Replacing residues in a minibinder against acyl-CoA thioester hydrolase

The target is acyl-CoA thioester hydrolase, or possibly one domain of it: MTMPVRTTLRVRYAETDQMGVVYYANYFVWCEIGRVEFFRQLGHDYKLMETEDDCHLPVVEANCRYRSPARYDEEIQIETRVTLLRGAVIKFSYRLLRAEPGRERLLAEAETVHVCVDKGMLKREMPEKYAAAIRQTIEERV

The starting design is a minibinder of 66 residues: SRREAFRAAVEQFHEAMRNPGELLADASQGDDAHVTLRIDYDDDDDDDGDYKLVVEIEVDVDRDDN

A model of the two together, with the target as the first chain:
Amino acid sequence: MTMPVRTTLRVRYAETDQMGVVYYANYFVWCEIGRVEFFRQLGHDYKLMETEDDCHLPVVEANCRYRSPARYDEEIQIETRVTLLRGAVIKFSYRLLRAEPGRERLLAEAETVHVCVDKGMLKREMPEKYAAAIRQTIEERV
Amino acid sequence: SRREAFRAAVEQFHEAMRNPGELLADASQGDDAHVTLRIDYDDDDDDDGDYKLVVEIEVDVDRDDN
Repeated sequence: MTMPVRTTLRVRYAETDQMGVVYYANYFVWCEIGRVEFFRQLGHDYKLMETEDDCHLPVVEANCRYRSPARYDEEIQIETRVTLLRGAVIKFSYRLLRAEPGRERLLAEAETVHVCVDKGMLKREMPEKYAAAIRQTIEERV
Repeated sequence: SRREAFRAAVEQFHEAMRNPGELLADASQGDDAHVTLRIDYDDDDDDDGDYKLVVEIEVDVDRDDN
């Protein structure tokens, strides 16, 4: 079982349409927030990974399954996991949850797939310091 | 070059994610909607392969808005 990182945010008015429902694109912004915090909780600053280690993670696939809408001023939990790290490819999985009395309701599930590249967009393996930390979150056997 | 084509495809991907249009907005309001955006490499052409953005949207047509 992979270890998730949890991040909390509160839906802002600017993230919603005139009916108070969150625009689709903002769910992927929430995924990015979770991804950045995933690295931060592993002790790594995402910006320094790019600027000091020349390790960039452009997104090459994103999908999201919507279950229930999110609305202005709701508190959202973002659970972020890495589910695959192989060669230059890294895959994140996200669960977006709303806190409700006595439970959390699943609003959406998402995945993003990234390819590790240098600033010239040449594929590379993720530097070992990041890869080793990520593998620890994936290892659930032995 | 392939690197320039890939960079351009990534930029298109990011633009689609920021501005999904009315169709994707409708999907975000529907129950059981599933949206996929993917960059595919198409090696089946005369120009050393190309990257393209694929957008797939599935919406449950039997949904009940309770």

The site on the target includes Tyr24, Ala25 and Phe28 in helical structure, a strand running from Val60 to Tyr66, and loop residues including Pro58, Val59, Lys119, Met121 and Leu122. Every structure and every shift in binding described here is computed, and none is measured. Each mutant is made from the best design so far, called the template, and compared with it. At first the template is the starting design, which the prediction cannot place reliably on the target.

Mutant 1. Problem: Binder Gly21 lies in the first helix and has no dependable target contact. What follows from changing Gly21 to Asn? Solution: Computed binding stays about level, and the template is kept. Asparagine adds a polar side chain and restricts the backbone more than glycine, but the binder's placement remains uncertain.

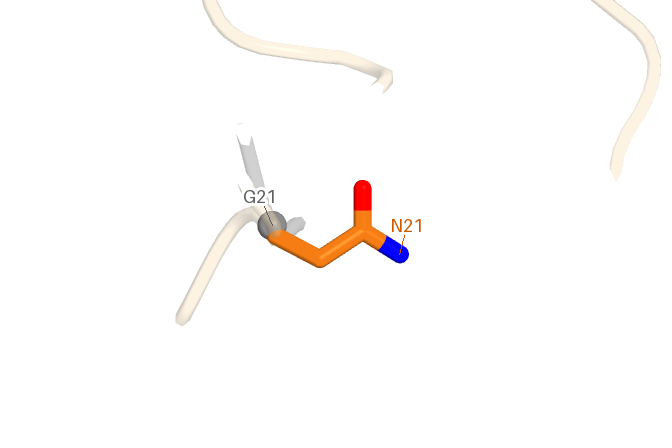
Gly21 to Asn, with the old side chain gray and the new one orange; target residues, blue in these close-ups, are too distant to appear here. The close-ups each come from a single predicted structure, whose polar contacts are dashed; the text goes by what most predictions agree on, which may be fewer bonds.

Mutant 2. Problem: Binder Ala27, late in the same helix, also has no established partner. How does Ala27 to Leu fare? Solution: It performs much like the template in silico and is not kept. The extra hydrophobic surface is not enough to settle the binder on the target.

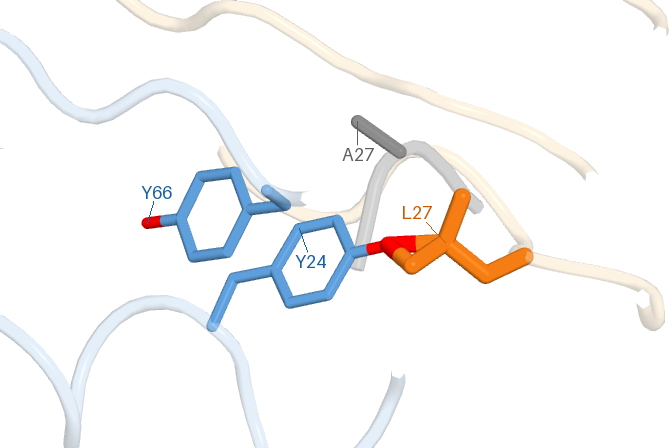
Ala27 to Leu near target Tyr24 and Tyr66, with the old binder overlaid on the new pose.

Mutant 3. Problem: Binder Phe13 is an aromatic residue in mid-helix whose contacts cannot be assigned. What is the effect of Phe13 to Asn? Solution: Computed binding goes down. The complex is still ill-defined, so any reason is an inference: asparagine removes a large nonpolar surface and is a poor helix former.

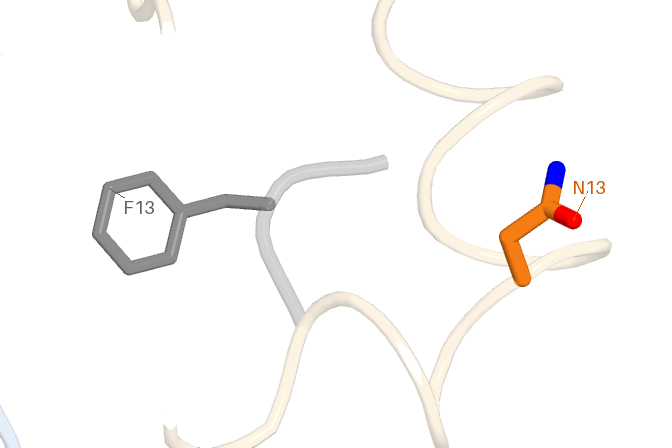
Phe13 to Asn, with the old binder overlaid on the new pose and no target residue near enough to draw.

Mutant 4. Problem: Three helix residues of the binder, none with reliable contacts, change together: Arg18 to Lys, Leu24 to Phe and Ala27 to Leu. How does the combination compare? Solution: It comes out roughly even in silico, and the template stands. The positive charge is preserved and two nonpolar side chains grow, yet no trustworthy binding arrangement emerges.

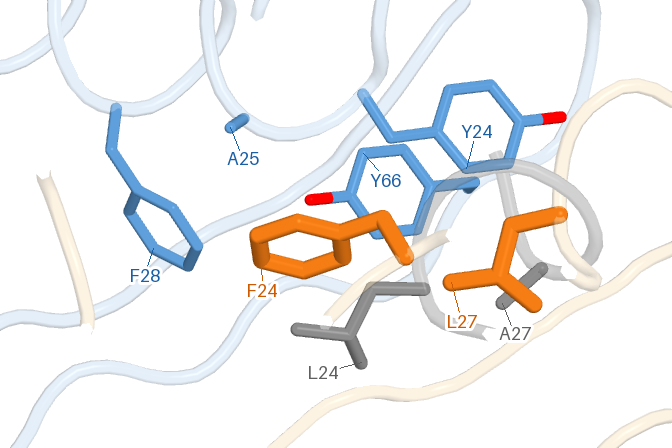
Leu24 to Phe and Ala27 to Leu, with target Tyr24, Ala25, Phe28 and Tyr66.

Mutant 5. Problem: Binder Arg18 carries a positive charge and has no known target partner. What does the charge reversal Arg18 to Glu do? Solution: Computed binding hardly moves, and the replacement is dropped. The binder remains unplaced, and the sign of this charge appears to matter little at this stage.

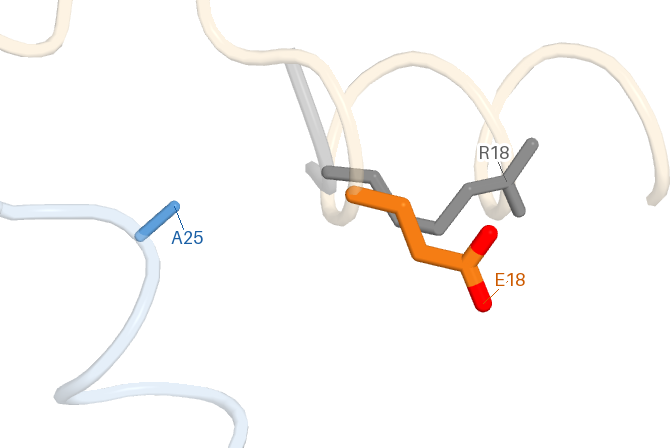
Arg18 to Glu, with target Ala25.

Mutant 6. Problem: Binder Leu24 is in the helix and Val35 in the first strand, neither with assignable contacts. What comes of Leu24 to Gln with Val35 to Tyr? Solution: The mutant underperforms in silico. One nonpolar residue turns polar and the other becomes much bulkier. Either could be responsible, and the uncertain structure cannot tell us which.

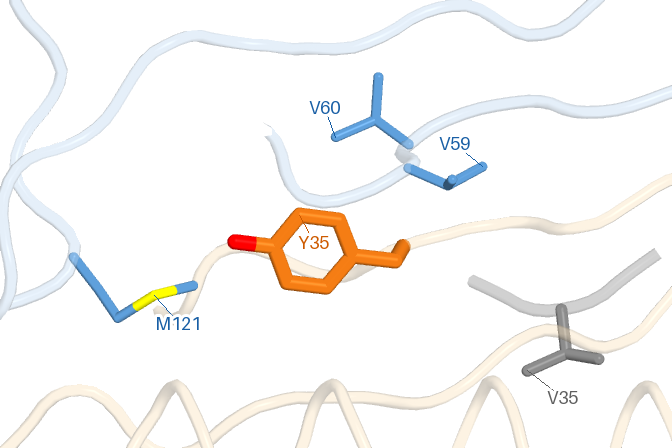
Val35 to Tyr near target Val59, Val60 and Met121, with the old binder overlaid on the new pose.

Mutant 7. Problem: Binder Ser28 sits in the loop after the helix and Leu37 in the strand, both without firm contacts. Where do Ser28 to Ala and Leu37 to Glu lead? Solution: Computed binding goes down, and placement stays doubtful. A charge at a formerly hydrophobic strand position may be costly, though the loss of the serine hydroxyl cannot be excluded.

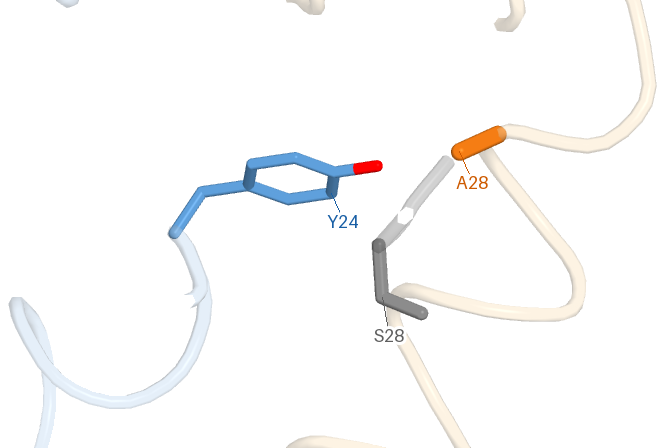
Ser28 to Ala near target Tyr24, with the old binder overlaid on the new pose.

Mutant 8. Problem: The binder takes Phe13 to Glu in the helix, plus Leu37 to Tyr and Arg38 to Lys in the strand. None of the old residues has a dependable partner. What is the result? Solution: The mutant underperforms the template in silico and is no more securely placed. A polar residue at position 13 again accompanies a decline, as in mutant 3, but the strand replacements may contribute.

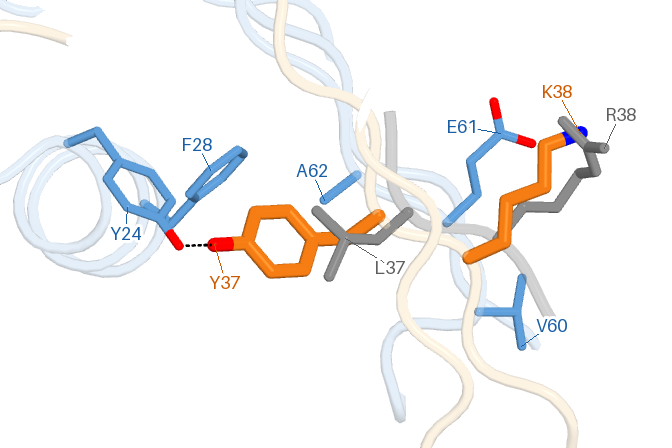
Leu37 to Tyr and Arg38 to Lys, with target Tyr24, Phe28, Val60, Glu61 and Ala62.

Mutant 9. Problem: The binder's helix takes Phe6 to Ile, its loop Gln29 to Asn and its strand Val35 to Thr, all at positions with unresolved contacts. How does this set fare? Solution: Down goes computed binding, with the complex still undefined. Losing an aromatic ring or putting a hydroxyl in place of a valine methyl could weaken hydrophobic packing, but no replacement is isolated.

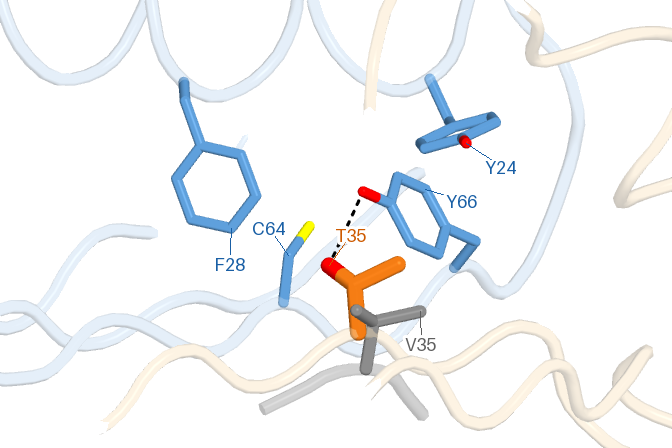
Val35 to Thr, with target Tyr24, Phe28, Cys64 and Tyr66.

Mutant 10. Problem: Binder Phe6 and Arg18 are both helical, and neither has a settled partner. What happens with Phe6 to Tyr and Arg18 to Ile? Solution: This pair underperforms in silico. No reliable contacts explain why. Both mutants that replace Phe6 fall behind, which hints that phenylalanine suits the position, although each carries other changes.

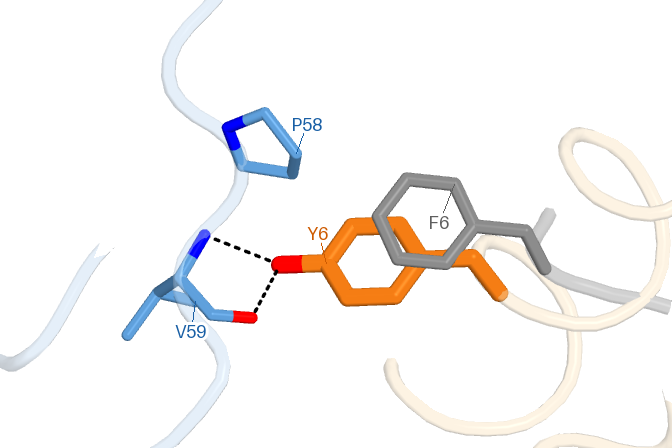
Phe6 to Tyr near target Pro58 and Val59, with the old binder overlaid on the new pose.

Mutant 11. Problem: Binder Pro20 lies within the helix and has no dependable target contact. What follows from Pro20 to Val? Solution: Computed binding goes up sharply, and this mutant becomes the template. The binder now has a credible placement, with Val20 resting against target Tyr24 and Ala25. Proline lacks the amide hydrogen needed for a helical hydrogen bond, so valine probably allows a more regular helix while offering a compact nonpolar side chain to this patch.

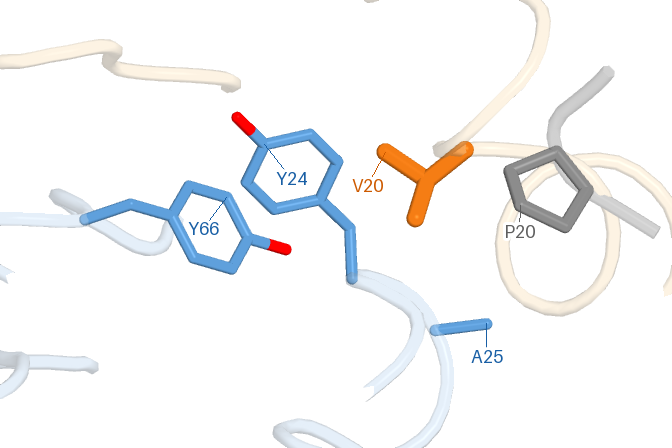
Pro20 to Val, with target Tyr24, Ala25 and Tyr66.

Mutant 12. Problem: In the new template, binder Leu37 makes a main-chain hydrogen bond with the backbone of target Ala62. What does Leu37 to Met do? Solution: Computed binding is essentially unchanged, so leucine stays. Met37 makes the same bond. This strand pairing uses backbone atoms, which likely explains why a similarly sized hydrophobic side chain serves as well.

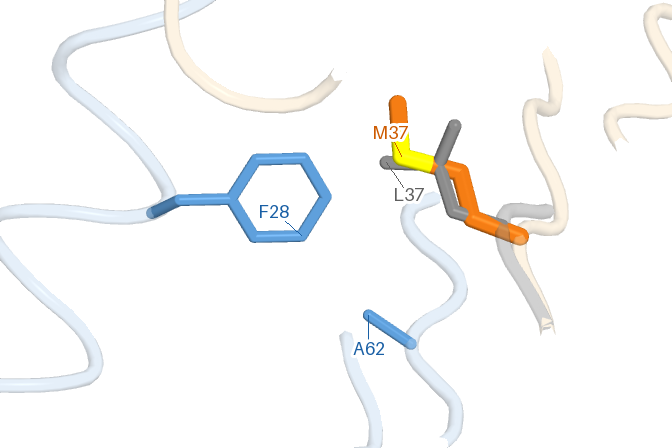
Leu37 to Met, with target Phe28 and Ala62.

Mutant 13. Problem: Binder Arg7, in the helix, hydrogen-bonds to the backbone of target Lys119 and lies against Met121. Binder Arg18 grazes target Ala25, and loop residue Ala33 pairs its backbone with that of target Tyr66. What comes of Arg7 to Tyr, Arg18 to Ser and Ala33 to Ser? Solution: The mutant underperforms in silico. Ser18 and Ser33 keep their predecessors' contacts, while Tyr7 still touches Met121 but loses the bond to Lys119. That loss is a plausible cause, though it is not tested alone.

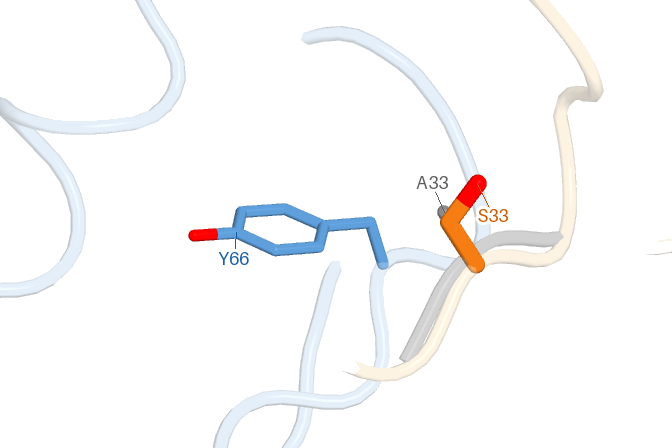
Ala33 to Ser, with target Tyr66.

Mutant 14. Problem: Starting again from the light touch of binder Arg18 on target Ala25 and the backbone bond of binder Ala33 to target Tyr66, what do Arg18 to Phe and Ala33 to Leu bring? Solution: Computed binding goes down. Phe18 reaches target Val29, and Leu33 keeps the backbone bond while leaning on target Tyr24 and Tyr66. Binder Leu37 also gains target Phe28. However, binder Leu24 parts from Tyr66 and binder Val35 from Phe28, suggesting that the added bulk displaces useful packing.

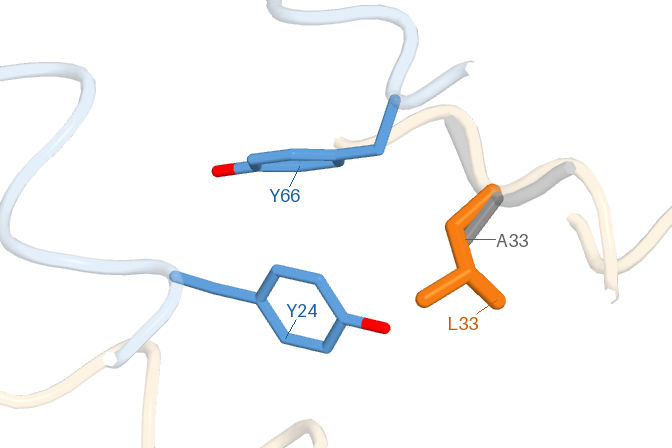
Ala33 to Leu, with target Tyr24 and Tyr66.

Mutant 15. Problem: Next to binder Ala33 and its backbone bond to target Tyr66, strand residue His34 touches and hydrogen-bonds to target Arg65. How do Ala33 to Pro and His34 to Glu compare? Solution: The mutant outperforms in silico, and both replacements enter the template. Pro33 keeps the backbone bond and nestles against Tyr66. Glu34 forms a salt bridge with Arg65 and a hydrogen bond with target Asn63, lying along both. The backbone of binder Val35 gains a hydrogen bond to Asn63 as Val35 loses contact with Tyr66, and binder Thr36 trades packing against Asn63 for a hydrogen bond. Charge pairing and a stiffer entry to the strand may both help, but their shares cannot be separated.

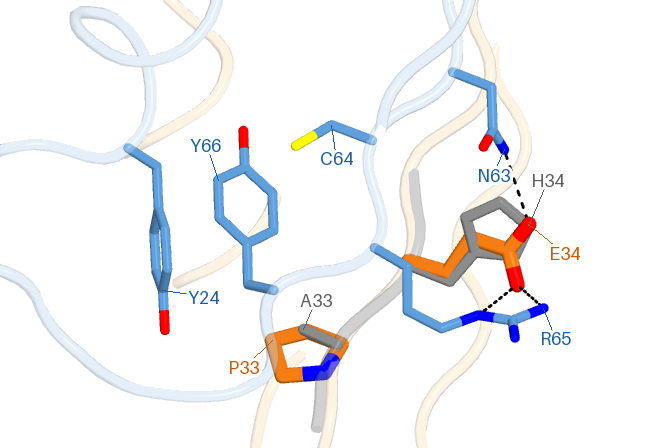
Ala33 to Pro and His34 to Glu, with target Tyr24, Asn63, Cys64, Arg65 and Tyr66.

Mutant 16. Problem: In the helix, binder Phe13 covers target Val59, Val60, Glu61 and Ala62, and binder Met17 meets target Phe28. Binder Asp60, in a loop, has no lasting target contact. What results from Phe13 to Met, Met17 to Leu and Asp60 to Glu? Solution: Computed binding goes up, and all three are carried forward. Met13 keeps Val59, Val60 and Glu61 but gives up Ala62, Leu17 still meets Phe28, and Glu60 stays out of steady contact. These contacts do not explain the gain. Flexible methionine may fit more easily while remaining nonpolar, unlike the asparagine and glutamate tried there, but no single replacement can be credited.

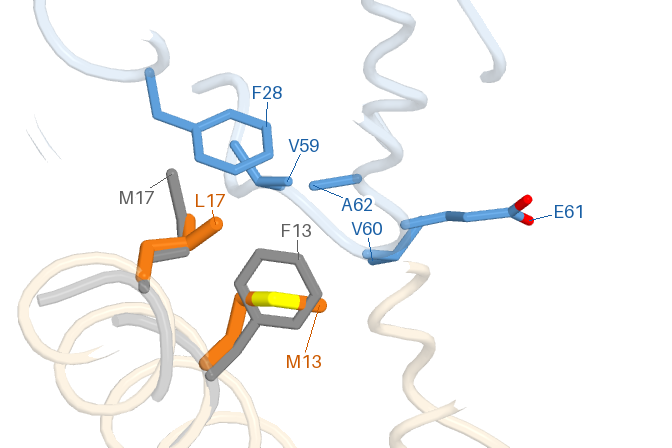
Phe13 to Met and Met17 to Leu, with target Phe28, Val59, Val60, Glu61 and Ala62.

Mutant 16 is the best design overall, combining Phe13 to Met, Met17 to Leu, Pro20 to Val, Ala33 to Pro, His34 to Glu and Asp60 to Glu. It far outperforms the starting design in silico, and its interface is predicted with confidence.

Its sequence is: SRREAFRAAVEQMHEALRNVGELLADASQGDDPEVTLRIDYDDDDDDDGDYKLVVEIEVEVDRDDN

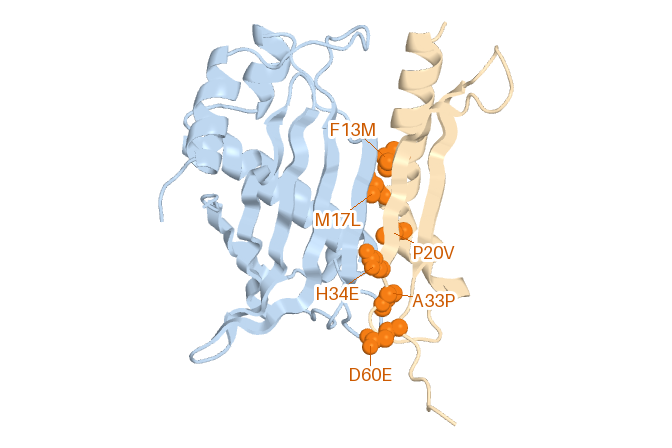
The whole final complex, with the target pale blue, the binder pale orange and the side chains that differ from the start as orange spheres.

The predictions favor a binder that lays a helix and a strand against this target. The helix presents a nonpolar face: Phe6, Val10 and Met13 cover the target's Pro58 to Glu61 stretch and Met121, while Leu17, Val20 and Leu24 meet the patch formed by target Tyr24, Ala25, Phe28 and Tyr66. Valine in place of proline at position 20 is the clearest single gain. Near the helix's start, binder Arg3 touches target Leu122, and Arg7 supplies a hydrogen bond to the backbone of target Lys119.

Along the strand and the loop leading into it, binder Pro33, Val35, Leu37 and Ile39 pair through their backbones with target Tyr66, Cys64, Ala62 and Val60. The favored side chains are proline at 33, an acid at 34 facing target Arg65, a hydrogen-bonding residue at 36 for target Asn63, and aliphatic residues at 35, 37 and 39, with methionine tolerated at 37.

The predictions disfavor proline at binder position 20 and a small polar residue at 13. Less certainly, since the evidence comes from combined replacements, they argue against replacing Phe6 or Arg7, introducing polar groups at 24, 35 or 37, and adding hydrophobic bulk at 18 and 33.